Editing a nanobody against a Bacillales acetyltransferase

The target is an acetyltransferase from Bacillales, possibly a single domain of the enzyme. The site is a helix face beside a strand, offering both nonpolar and polar side chains, and the binder is a 121-residue nanobody.

Target sequence: MVPLFNAYREFYGQPTDLKQAEQFIQERVEKEQSTIFLAYLNGEPVGFAQLFPTFSSVAMKRAFILNDLFVAVHARKKGVAKALIEQCYIYCQQENARYMMLETAKDNVNAQKLYEKVGMTTDDHVYYYSMYW

Starting nanobody sequence: QVQLQESGGGLVQPGGSLRLSCAASGGMTKKSPMSWVRQAPGEGREWVSSILDNSTFTFYADSVKGRFTIARDNVKNTLYLLMDSLKSDDTAVYYCAKHLLIKQPKNYEHWGQGTQVTVSS

Here is the predicted structure of the unmutated complex.
């Protein structure tokens, strides 16, 4: 998990920090603040998905954010990402979730095609506001 | 119409092993996602394990990782759960499920009737 998470952060331009990556992941799991699925090919971990729990107050139900989805470069185009998303879907069904949501870059066309193929839709009826510190 | 029948449950001591089977009448495609789910008395359902994409990908709940193994035999149309190092917390009715993902507006699952696993000394 930790090497994959660090590679994921490097893909987004962040420096390598295996110790901090391990501490972050360990804290999320220990505090029950995430659910992580690892995909293996030939006994090698090659991808992961991380769900963060949230809630829908209106529906009074749990919901999930698919916050991280990553596949190692050498394992791409072998169904890993699709399997991870499908596992997230199965898990959300079992948790009786209201929804699963994610963000993806507008130029990540391959990811977008995959999400739409599994039945996700975009939502352009709201504004998202943020404040950074 | 697909029907699922679990078997292989029973009474076992802590540290023991069992193999659960789930026979799928009406056939099972090698691409159909399958899972095991369990329910202890007075509790909600707990996802245990999934097998996807012609058995290429398997997933396990943290509570069973390293102890349970999911497998599928598409020739026999049978899903398996090999359970080792059993603990009292594993006591539950175990269900297999076949999932149809995408194109269905509701939770679309086929469930078996369950098989009881009891772990006690």
């Amino acid at each position: 998990m930790v090497p994959l998470f660090n590679a994921y952060r490097e893909f987004y331009g962040q420096p390598t920090d295996l110790k901090q990556a391990e501490q972050f992941i360990q804290e999320r799991v220990e505090k029950e603040q995430s659910t992580i699925f690892l995909a293996y090919l030939n006994g090698e971990p090659v991808g992961f998905a991380q769900l963060f729990p949230t809630f829908s107050s209106v529906a009074m139900k749990r919901a999930f954010i698919l916050n991280d989805l990553f596949v190692a470069v050498h394992a791409r185009k072998k169904g890993v990402a699709k399997a991870l998303i499908e596992q997230c879907y199965i898990y959300c069904q079992q948790e009786n979730a209201r929804y699963m949501m994610l963000e993806t870059a507008k130029d990540n066309v391959n990811a977008q095609k995959l999400y739409e193929k599994v039945g996700m839709t975009t939502d352009d009826h709201v504004y998202y506001y943020s404040m950074y510190w | 119409q697909v029907q699922l029948q679990e078997s292989g449950g029973g009474l076992v001591q802590p540290g023991g092993s069992l193999r659960l089977s789930c026979a799928a009448s009406g056939g099972m495609t090698k691409k159909s996602p399958m899972s095991w789910v369990r329910q202890a008395p007075g509790e909600g359902r707990e996802w245990v394990s999934s097998i996807l994409d012609n058995s290429t990908f398997t997933f396990y709940a943290d509570s069973v990782k390293g102890r349970f193994t999911i497998a599928r035999d598409n020739v026999k149309n049978t899903l398996y759960l090999l359970m080792d190092s059993l603990k009292s917390d594993d006591t539950a009715v175990y269900y297999c499920a076949k999932h149809l993902l995408i194109k269905q507006p509701k939770n679309y699952e086929h469930w078996g009737q369950g098989t009881q696993v009891t772990v006690s000394s």

All structures and binding outcomes here are predicted by computation rather than measured. Numbering runs sequentially along each chain and follows no antibody scheme.

At the start, the binder's CDR2 lies across the target's helix around Ala83 and Gln87 and reaches the strand from Phe37 to Leu41. CDR3 and nearby framework residues meet the helix toward target Ile90 and Gln94. Each round edits the best design so far, called the baseline, and is compared with it.

1. L52R replaces a CDR2 leucine that rests against target Ala83 and Glu86. The edit is predicted to diminish binding greatly and is discarded. The variant cannot be placed reliably on the target, so its contacts are unknown. Although arginine might seem a good partner for Glu86, the cost of burying its charge beside Ala83 probably outweighs any attraction.

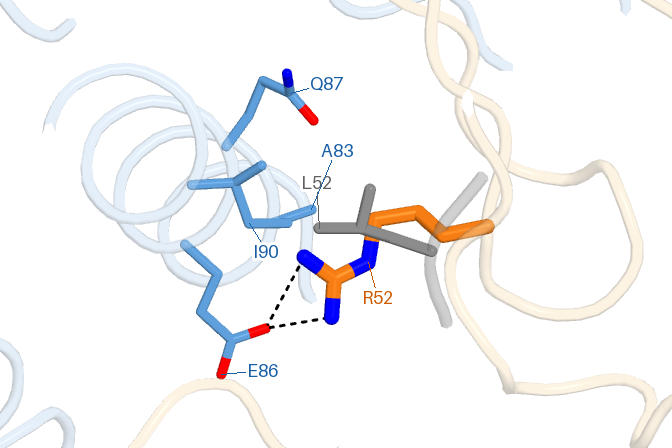
L52R is shown with target Ala83, Glu86, Gln87 and Ile90, with the old side chain gray, the new one orange and target residues blue. Each close-up shows one of several predicted models, with close polar atoms joined by dashes; the description keeps to bonds found in a majority of the models.

2. E109H changes a CDR3 glutamate that hydrogen-bonds to target Gln94. The predicted effect is neutral, and the baseline stands. Histidine gives up the bond and only grazes target Gln93. The bond may be worth little on balance, as is common when both partners could bond to water instead.

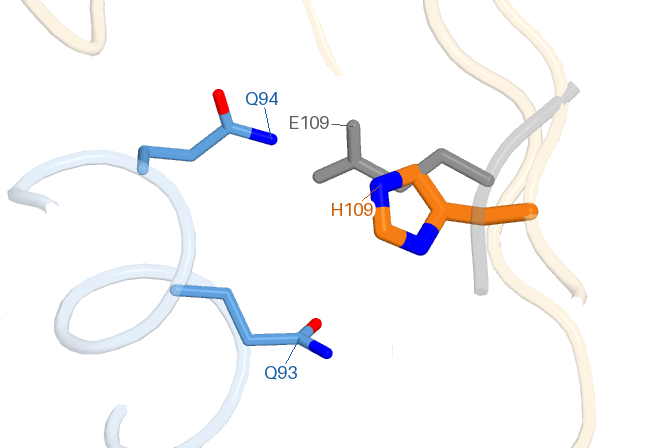
E109H is shown beside target Gln93 and Gln94.

3. E109Y puts tyrosine in place of the same glutamate, the partner of target Gln94. This is predicted to be harmless but no improvement, so the glutamate stays. Tyrosine lies against target Gln93. Elsewhere, binder Val37 meets target Gln94, while binder Ile102 leaves target Val118. The new packing may roughly repay what is lost.

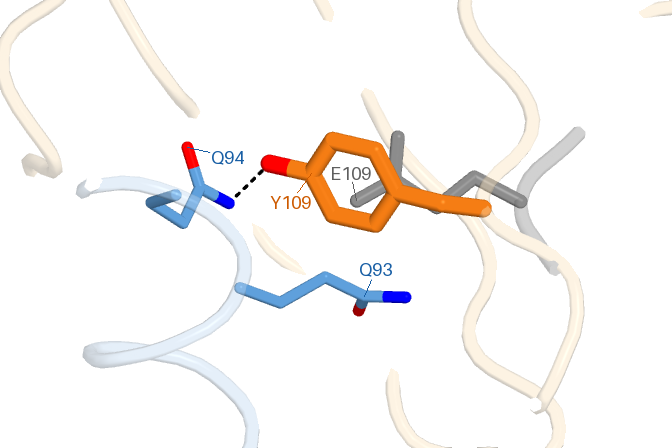
E109Y is shown beside target Gln93 and Gln94.

4. T58I alters a CDR2 threonine that lightly brushes target Leu38. The edit is predicted to boost binding and enters the baseline. Ile58 itself has no lasting contact with the target. Binder Val37 gains target Gln94 and binder Ile102 loses target Val118, but the same exchange brought no benefit in round 3, so the contacts do not explain the gain.

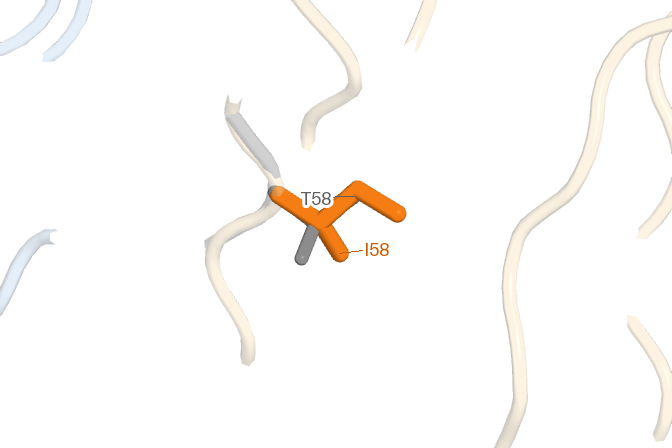
T58I is shown with no target residue near enough to draw.

5. F57I replaces a CDR2 phenylalanine that covers target Leu41, Gly79, Val80 and Ala83. Predicted binding is about unchanged, and the edit is not kept. Isoleucine holds all of these except Leu41. The backbone of binder Ile58 now hydrogen-bonds to that of target Tyr40, and binder Phe59 and Tyr60 reach target Ala83 and Tyr40, respectively. These gains seem to offset the losses, which also include binder Val37 against target Gln94 and binder Trp47 against target Tyr91.

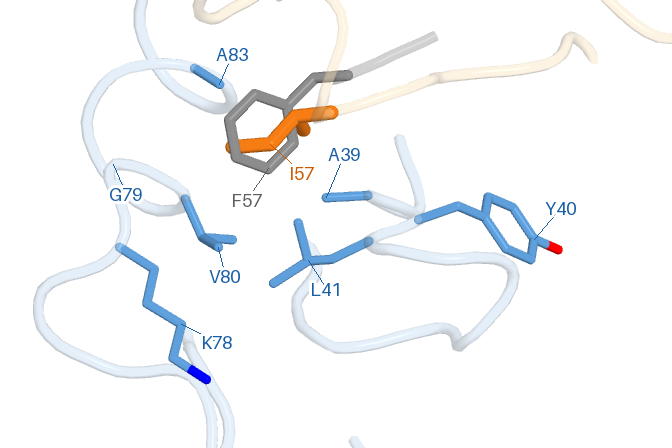
F57I is shown among target Ala39 to Leu41, Lys78 to Val80, and Ala83.

6. N107S shortens a CDR3 asparagine in marginal contact with target Tyr89 and Gln93. The predicted effect is neutral, leaving the baseline as it is. Serine sits against Tyr89 and hydrogen-bonds to it, and binder Glu109 comes to rest on target Gln93. Such polar contacts may only just repay the cost of displacing water.

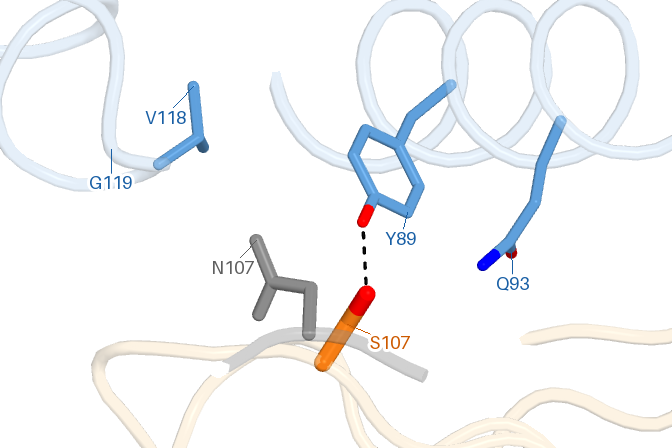
N107S is shown with target Tyr89, Gln93, Val118 and Gly119.

7. P105G removes a CDR3 proline that has no consistent target contact. The predicted effect is positive, and the baseline now carries T58I/P105G. Glycine merely skims target Gly119, but other contacts appear. Binder Ser35 hydrogen-bonds to target Gln94, the backbone of binder Trp47 bonds to target Glu95, and binder Glu109 meets target Gln93. Proline restricts a backbone whereas glycine frees it, so the loop may now let the nanobody settle more comfortably.

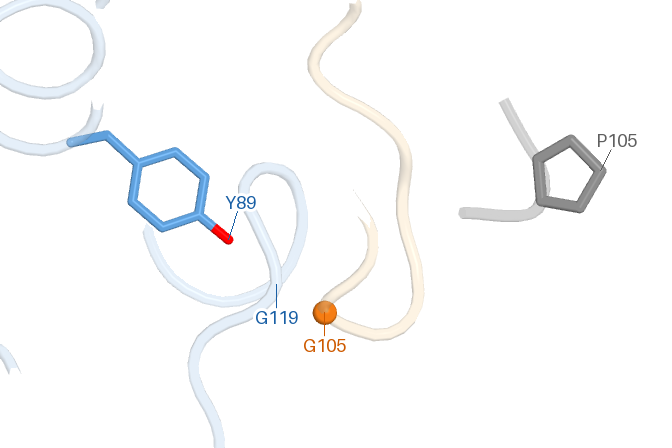
P105G is shown near target Tyr89 and Gly119, with the old binder laid onto the new pose.

8. F57A/F59H changes two CDR2 rings. In this baseline, Phe57 touches target Ala39, Leu41, Gly79, Val80 and Ala83, while Phe59 touches target Phe37, Leu38, Ala39, Leu84 and Gln87. The pair is predicted to be very harmful and is dropped. No dependable model of the complex emerges. Removing one ring and making the other smaller and more polar probably leaves the nonpolar surface between strand and helix poorly covered, though neither edit can be blamed separately.

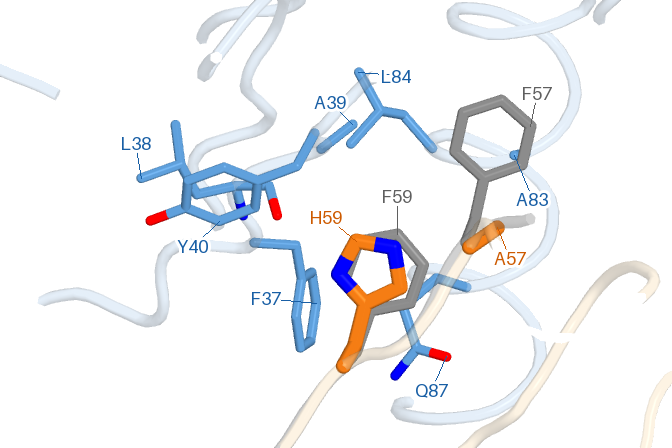
F57A/F59H is shown laid onto the earlier design's pose, with target Phe37 to Tyr40, Ala83, Leu84 and Gln87.

9. F57L substitutes leucine for the ring that spans from target Ala39 and Leu41 to Gly79, Val80 and Ala83. The predicted effect is strongly negative, so phenylalanine remains. The variant finds no convincing position on the target. Since isoleucine was tolerated in round 5, nonpolar character alone seems insufficient. Perhaps isoleucine, which branches near the backbone and favors extended strands, compensates for the missing ring in a way leucine cannot.

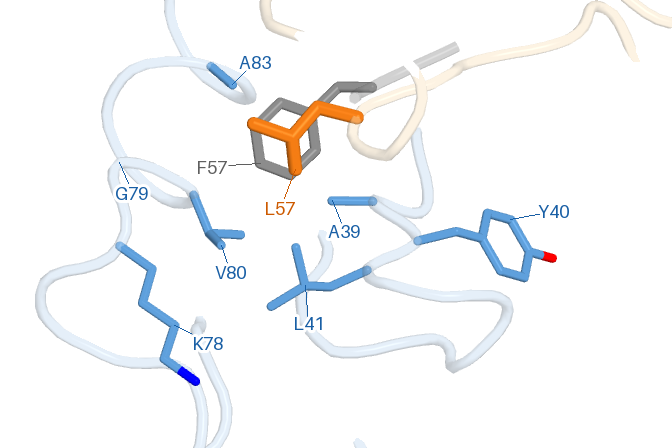
F57L is shown among target Ala39 to Leu41, Lys78 to Val80, and Ala83.

10. S35N/N107V edits CDR1 and CDR3 together. Binder Ser35 hydrogen-bonds to target Gln94, and binder Asn107 now leans on target Tyr89 and bonds to target Gln93. The combination is predicted to diminish binding sharply and is rejected. Its placement is too uncertain to reveal contacts. Asparagine may crowd the space that serine occupied, and valine's side chain cannot hydrogen-bond, so either edit or both could be responsible.

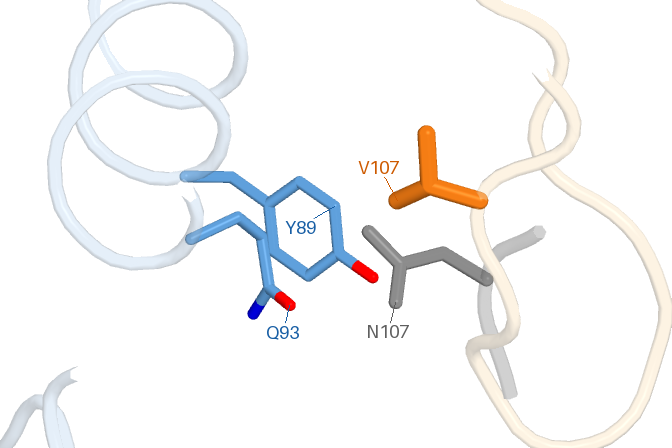
N107V is shown beside target Tyr89 and Gln93.

11. F57I returns on the baseline containing Gly105, where the ring touches target Ala39, Leu41, Gly79, Val80 and Ala83. It is predicted to be harmless, without benefit, and is not adopted. Isoleucine keeps Gly79, Val80 and Ala83, and binder Ile58, Phe59 and Tyr60 make the same gains as in round 5. Meanwhile, binder Ser35 and Val37 release target Gln94, and binder Arg45 loses its bond to the backbone of target Gln93. The nanobody appears to trade contact at the helix end for contact along the strand.

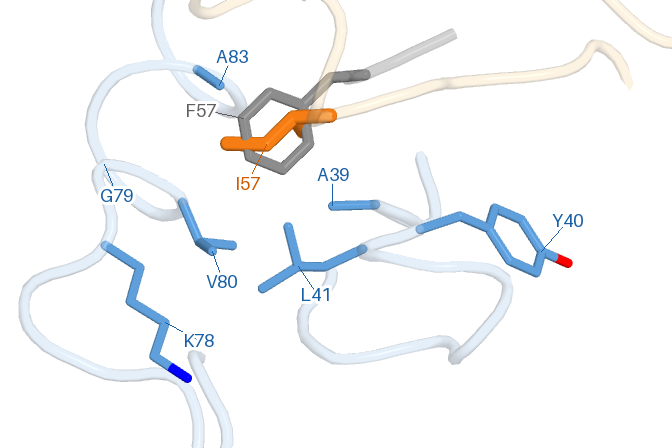
F57I is shown with target Ala39 to Leu41, Lys78 to Val80, and Ala83.

12. S50T/L101D changes a CDR2 serine bonded to target Gln87 and a CDR3 leucine lying against target Glu86 and Tyr89. The predicted effect is negative, and neither edit is retained. Threonine preserves the bond and adds packing against Gln87, whereas aspartate has no stable partner. Binder Ile102 and Asn107 gain packing with target Tyr89 and Gln93, but binder Arg45 and Trp47 lose their bonds to target Gln93 and Glu95. Repulsion between the aspartate and target Glu86 is a plausible cause, although the edits are not tested apart.

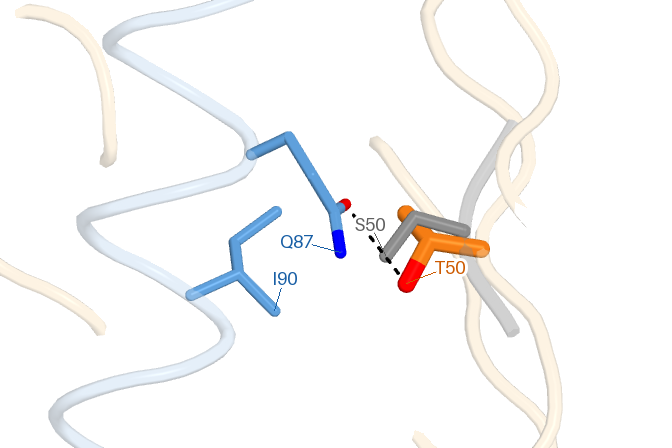
S50T is shown beside target Gln87 and Ile90.

13. P33E/F57L replaces a CDR1 proline that just reaches target Glu86 and Ile90, along with the CDR2 ring over the patch around target Val80. Together the edits are predicted to be very harmful, and the baseline is unchanged. No trustworthy arrangement of the complex results. F57L alone had a similar effect in round 9 and could account for this one, so little can be learned about P33E.

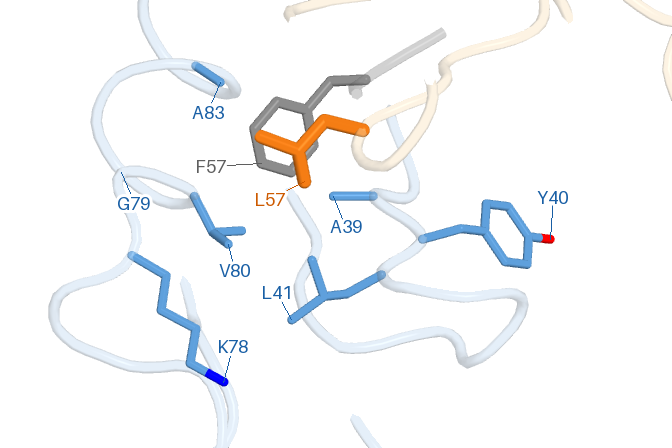
F57L is shown with target Ala39 to Leu41, Lys78 to Val80, and Ala83.

14. S35E replaces the CDR1 serine that hydrogen-bonds to target Gln94. A large negative effect is predicted, and serine stays. The model gives no reliable contacts for the variant. Glutamate is longer and charged, and may not fit where the two surfaces meet. Limited room would also be consistent with round 10, which included asparagine here.

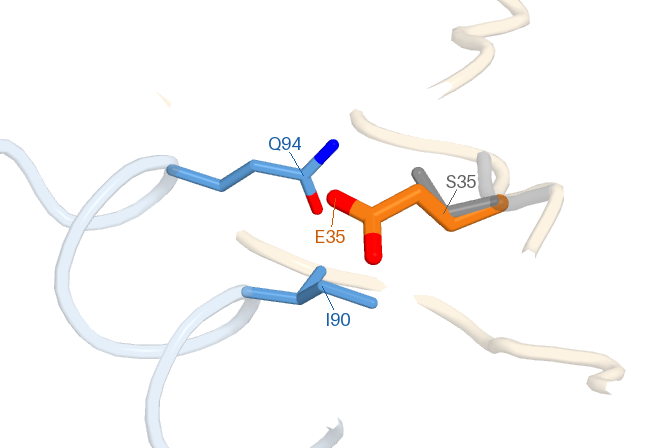
S35E is shown near target Ile90 and Gln94, with the variant laid onto the earlier design's pose.

15. G105A adds a methyl group to the CDR3 glycine that skims target Gly119. The edit is predicted to diminish binding and is set aside. Alanine makes no persistent contact, and binder Asn107 and Glu109 lose their packing against target Tyr89 and Gln93, respectively. With both alanine and proline faring worse than glycine, the loop probably benefits from a backbone shape that glycine adopts most easily.

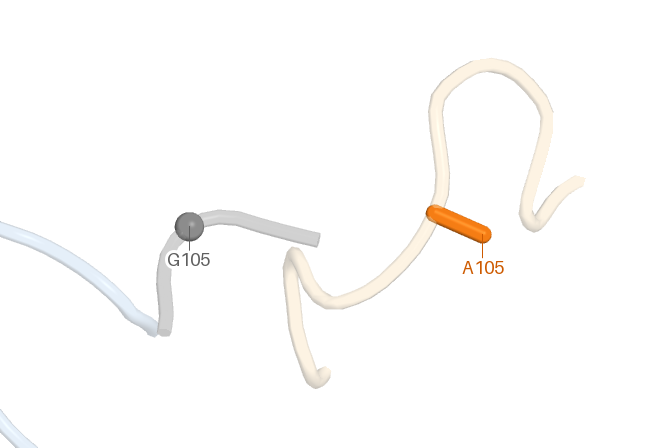
G105A is shown with the old binder laid onto the new pose and no target residue near enough to draw.

16. L52F/F57I changes two CDR2 residues. Leu52 now touches target Ala83, and Phe57 covers target Ala39, Leu41, Gly79, Val80 and Ala83. The pair is predicted to be helpful and is carried forward. Phe52 spreads over target Ala83, Glu86 and Gln87, while Ile57 holds target Val80 and Ala83. Backbone hydrogen bonds join binder Ile58 to target Tyr40 and binder Lys103 to target Gly119, and binder Phe59 gains target Ala83. Binder Ser35, Val37 and Arg45 lose the same contacts as in round 11. Because F57I alone was neutral on this baseline, the gain points to the broader ring at position 52, though it may depend on having isoleucine alongside.

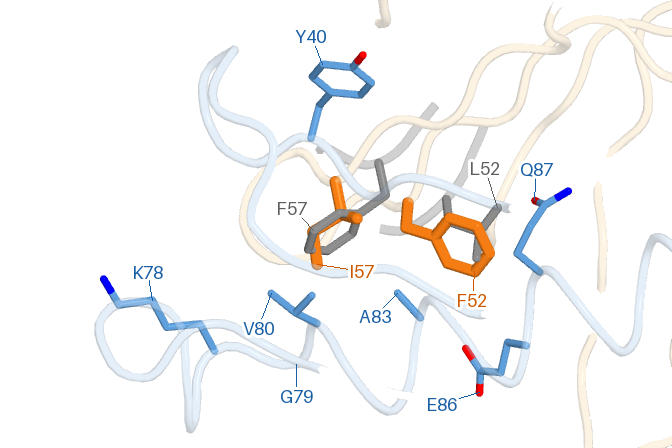
L52F/F57I is shown with target Tyr40, Lys78 to Val80, Ala83, Glu86 and Gln87.

The best design overall is L52F/F57I/T58I/P105G. It is predicted to bind far better than the starting nanobody, and its interface is modelled with confidence.

Final nanobody sequence: QVQLQESGGGLVQPGGSLRLSCAASGGMTKKSPMSWVRQAPGEGREWVSSIFDNSTIIFYADSVKGRFTIARDNVKNTLYLLMDSLKSDDTAVYYCAKHLLIKQGKNYEHWGQGTQVTVSS

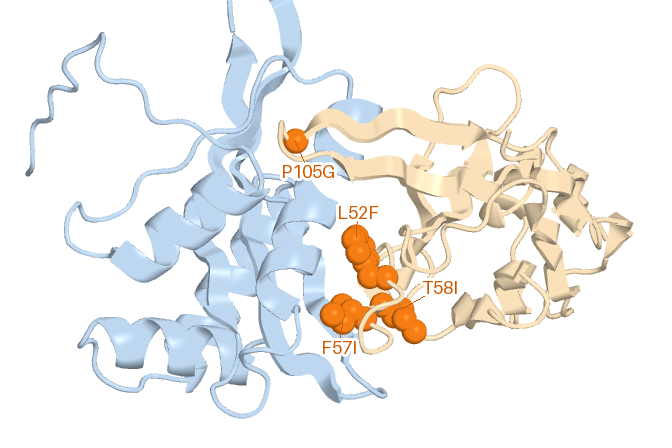
The final complex is shown with the target pale blue, the binder pale orange and the side chains that differ from the start as orange spheres.

Against this target, the predictions favor a largely nonpolar CDR2 surface bridging strand and helix. Binder Phe59 lies between target Phe37 to Ala39 and Ala83, Leu84 and Gln87, supported by framework Trp47 and by a hydrogen bond from binder Ser50 to target Gln87. The best pairing tried is phenylalanine at binder position 52 with isoleucine at 57, although phenylalanine also serves at 57 beside Leu52. Isoleucine is favored at binder position 58, whose backbone bonds to target Tyr40 while binder Tyr60 rests against that residue.

In CDR3, the favored design sets His99 and nonpolar Leu101 against target Ile90, with flexible glycine at binder position 105. Binder Lys103, Asn107 and Glu109 supply hydrogen bonds to target Gly119, Gln93 and Gln94. Earlier baselines tolerate serine at binder position 107 and histidine or tyrosine at 109, suggesting some freedom among side chains able to hydrogen-bond.

The predictions disfavor arginine at binder position 52, leucine at 57, glutamate in place of the small Ser35, and alanine or proline at 105. They also argue against F57A/F59H, S35N/N107V and S50T/L101D as pairs, without showing which member of each does the harm.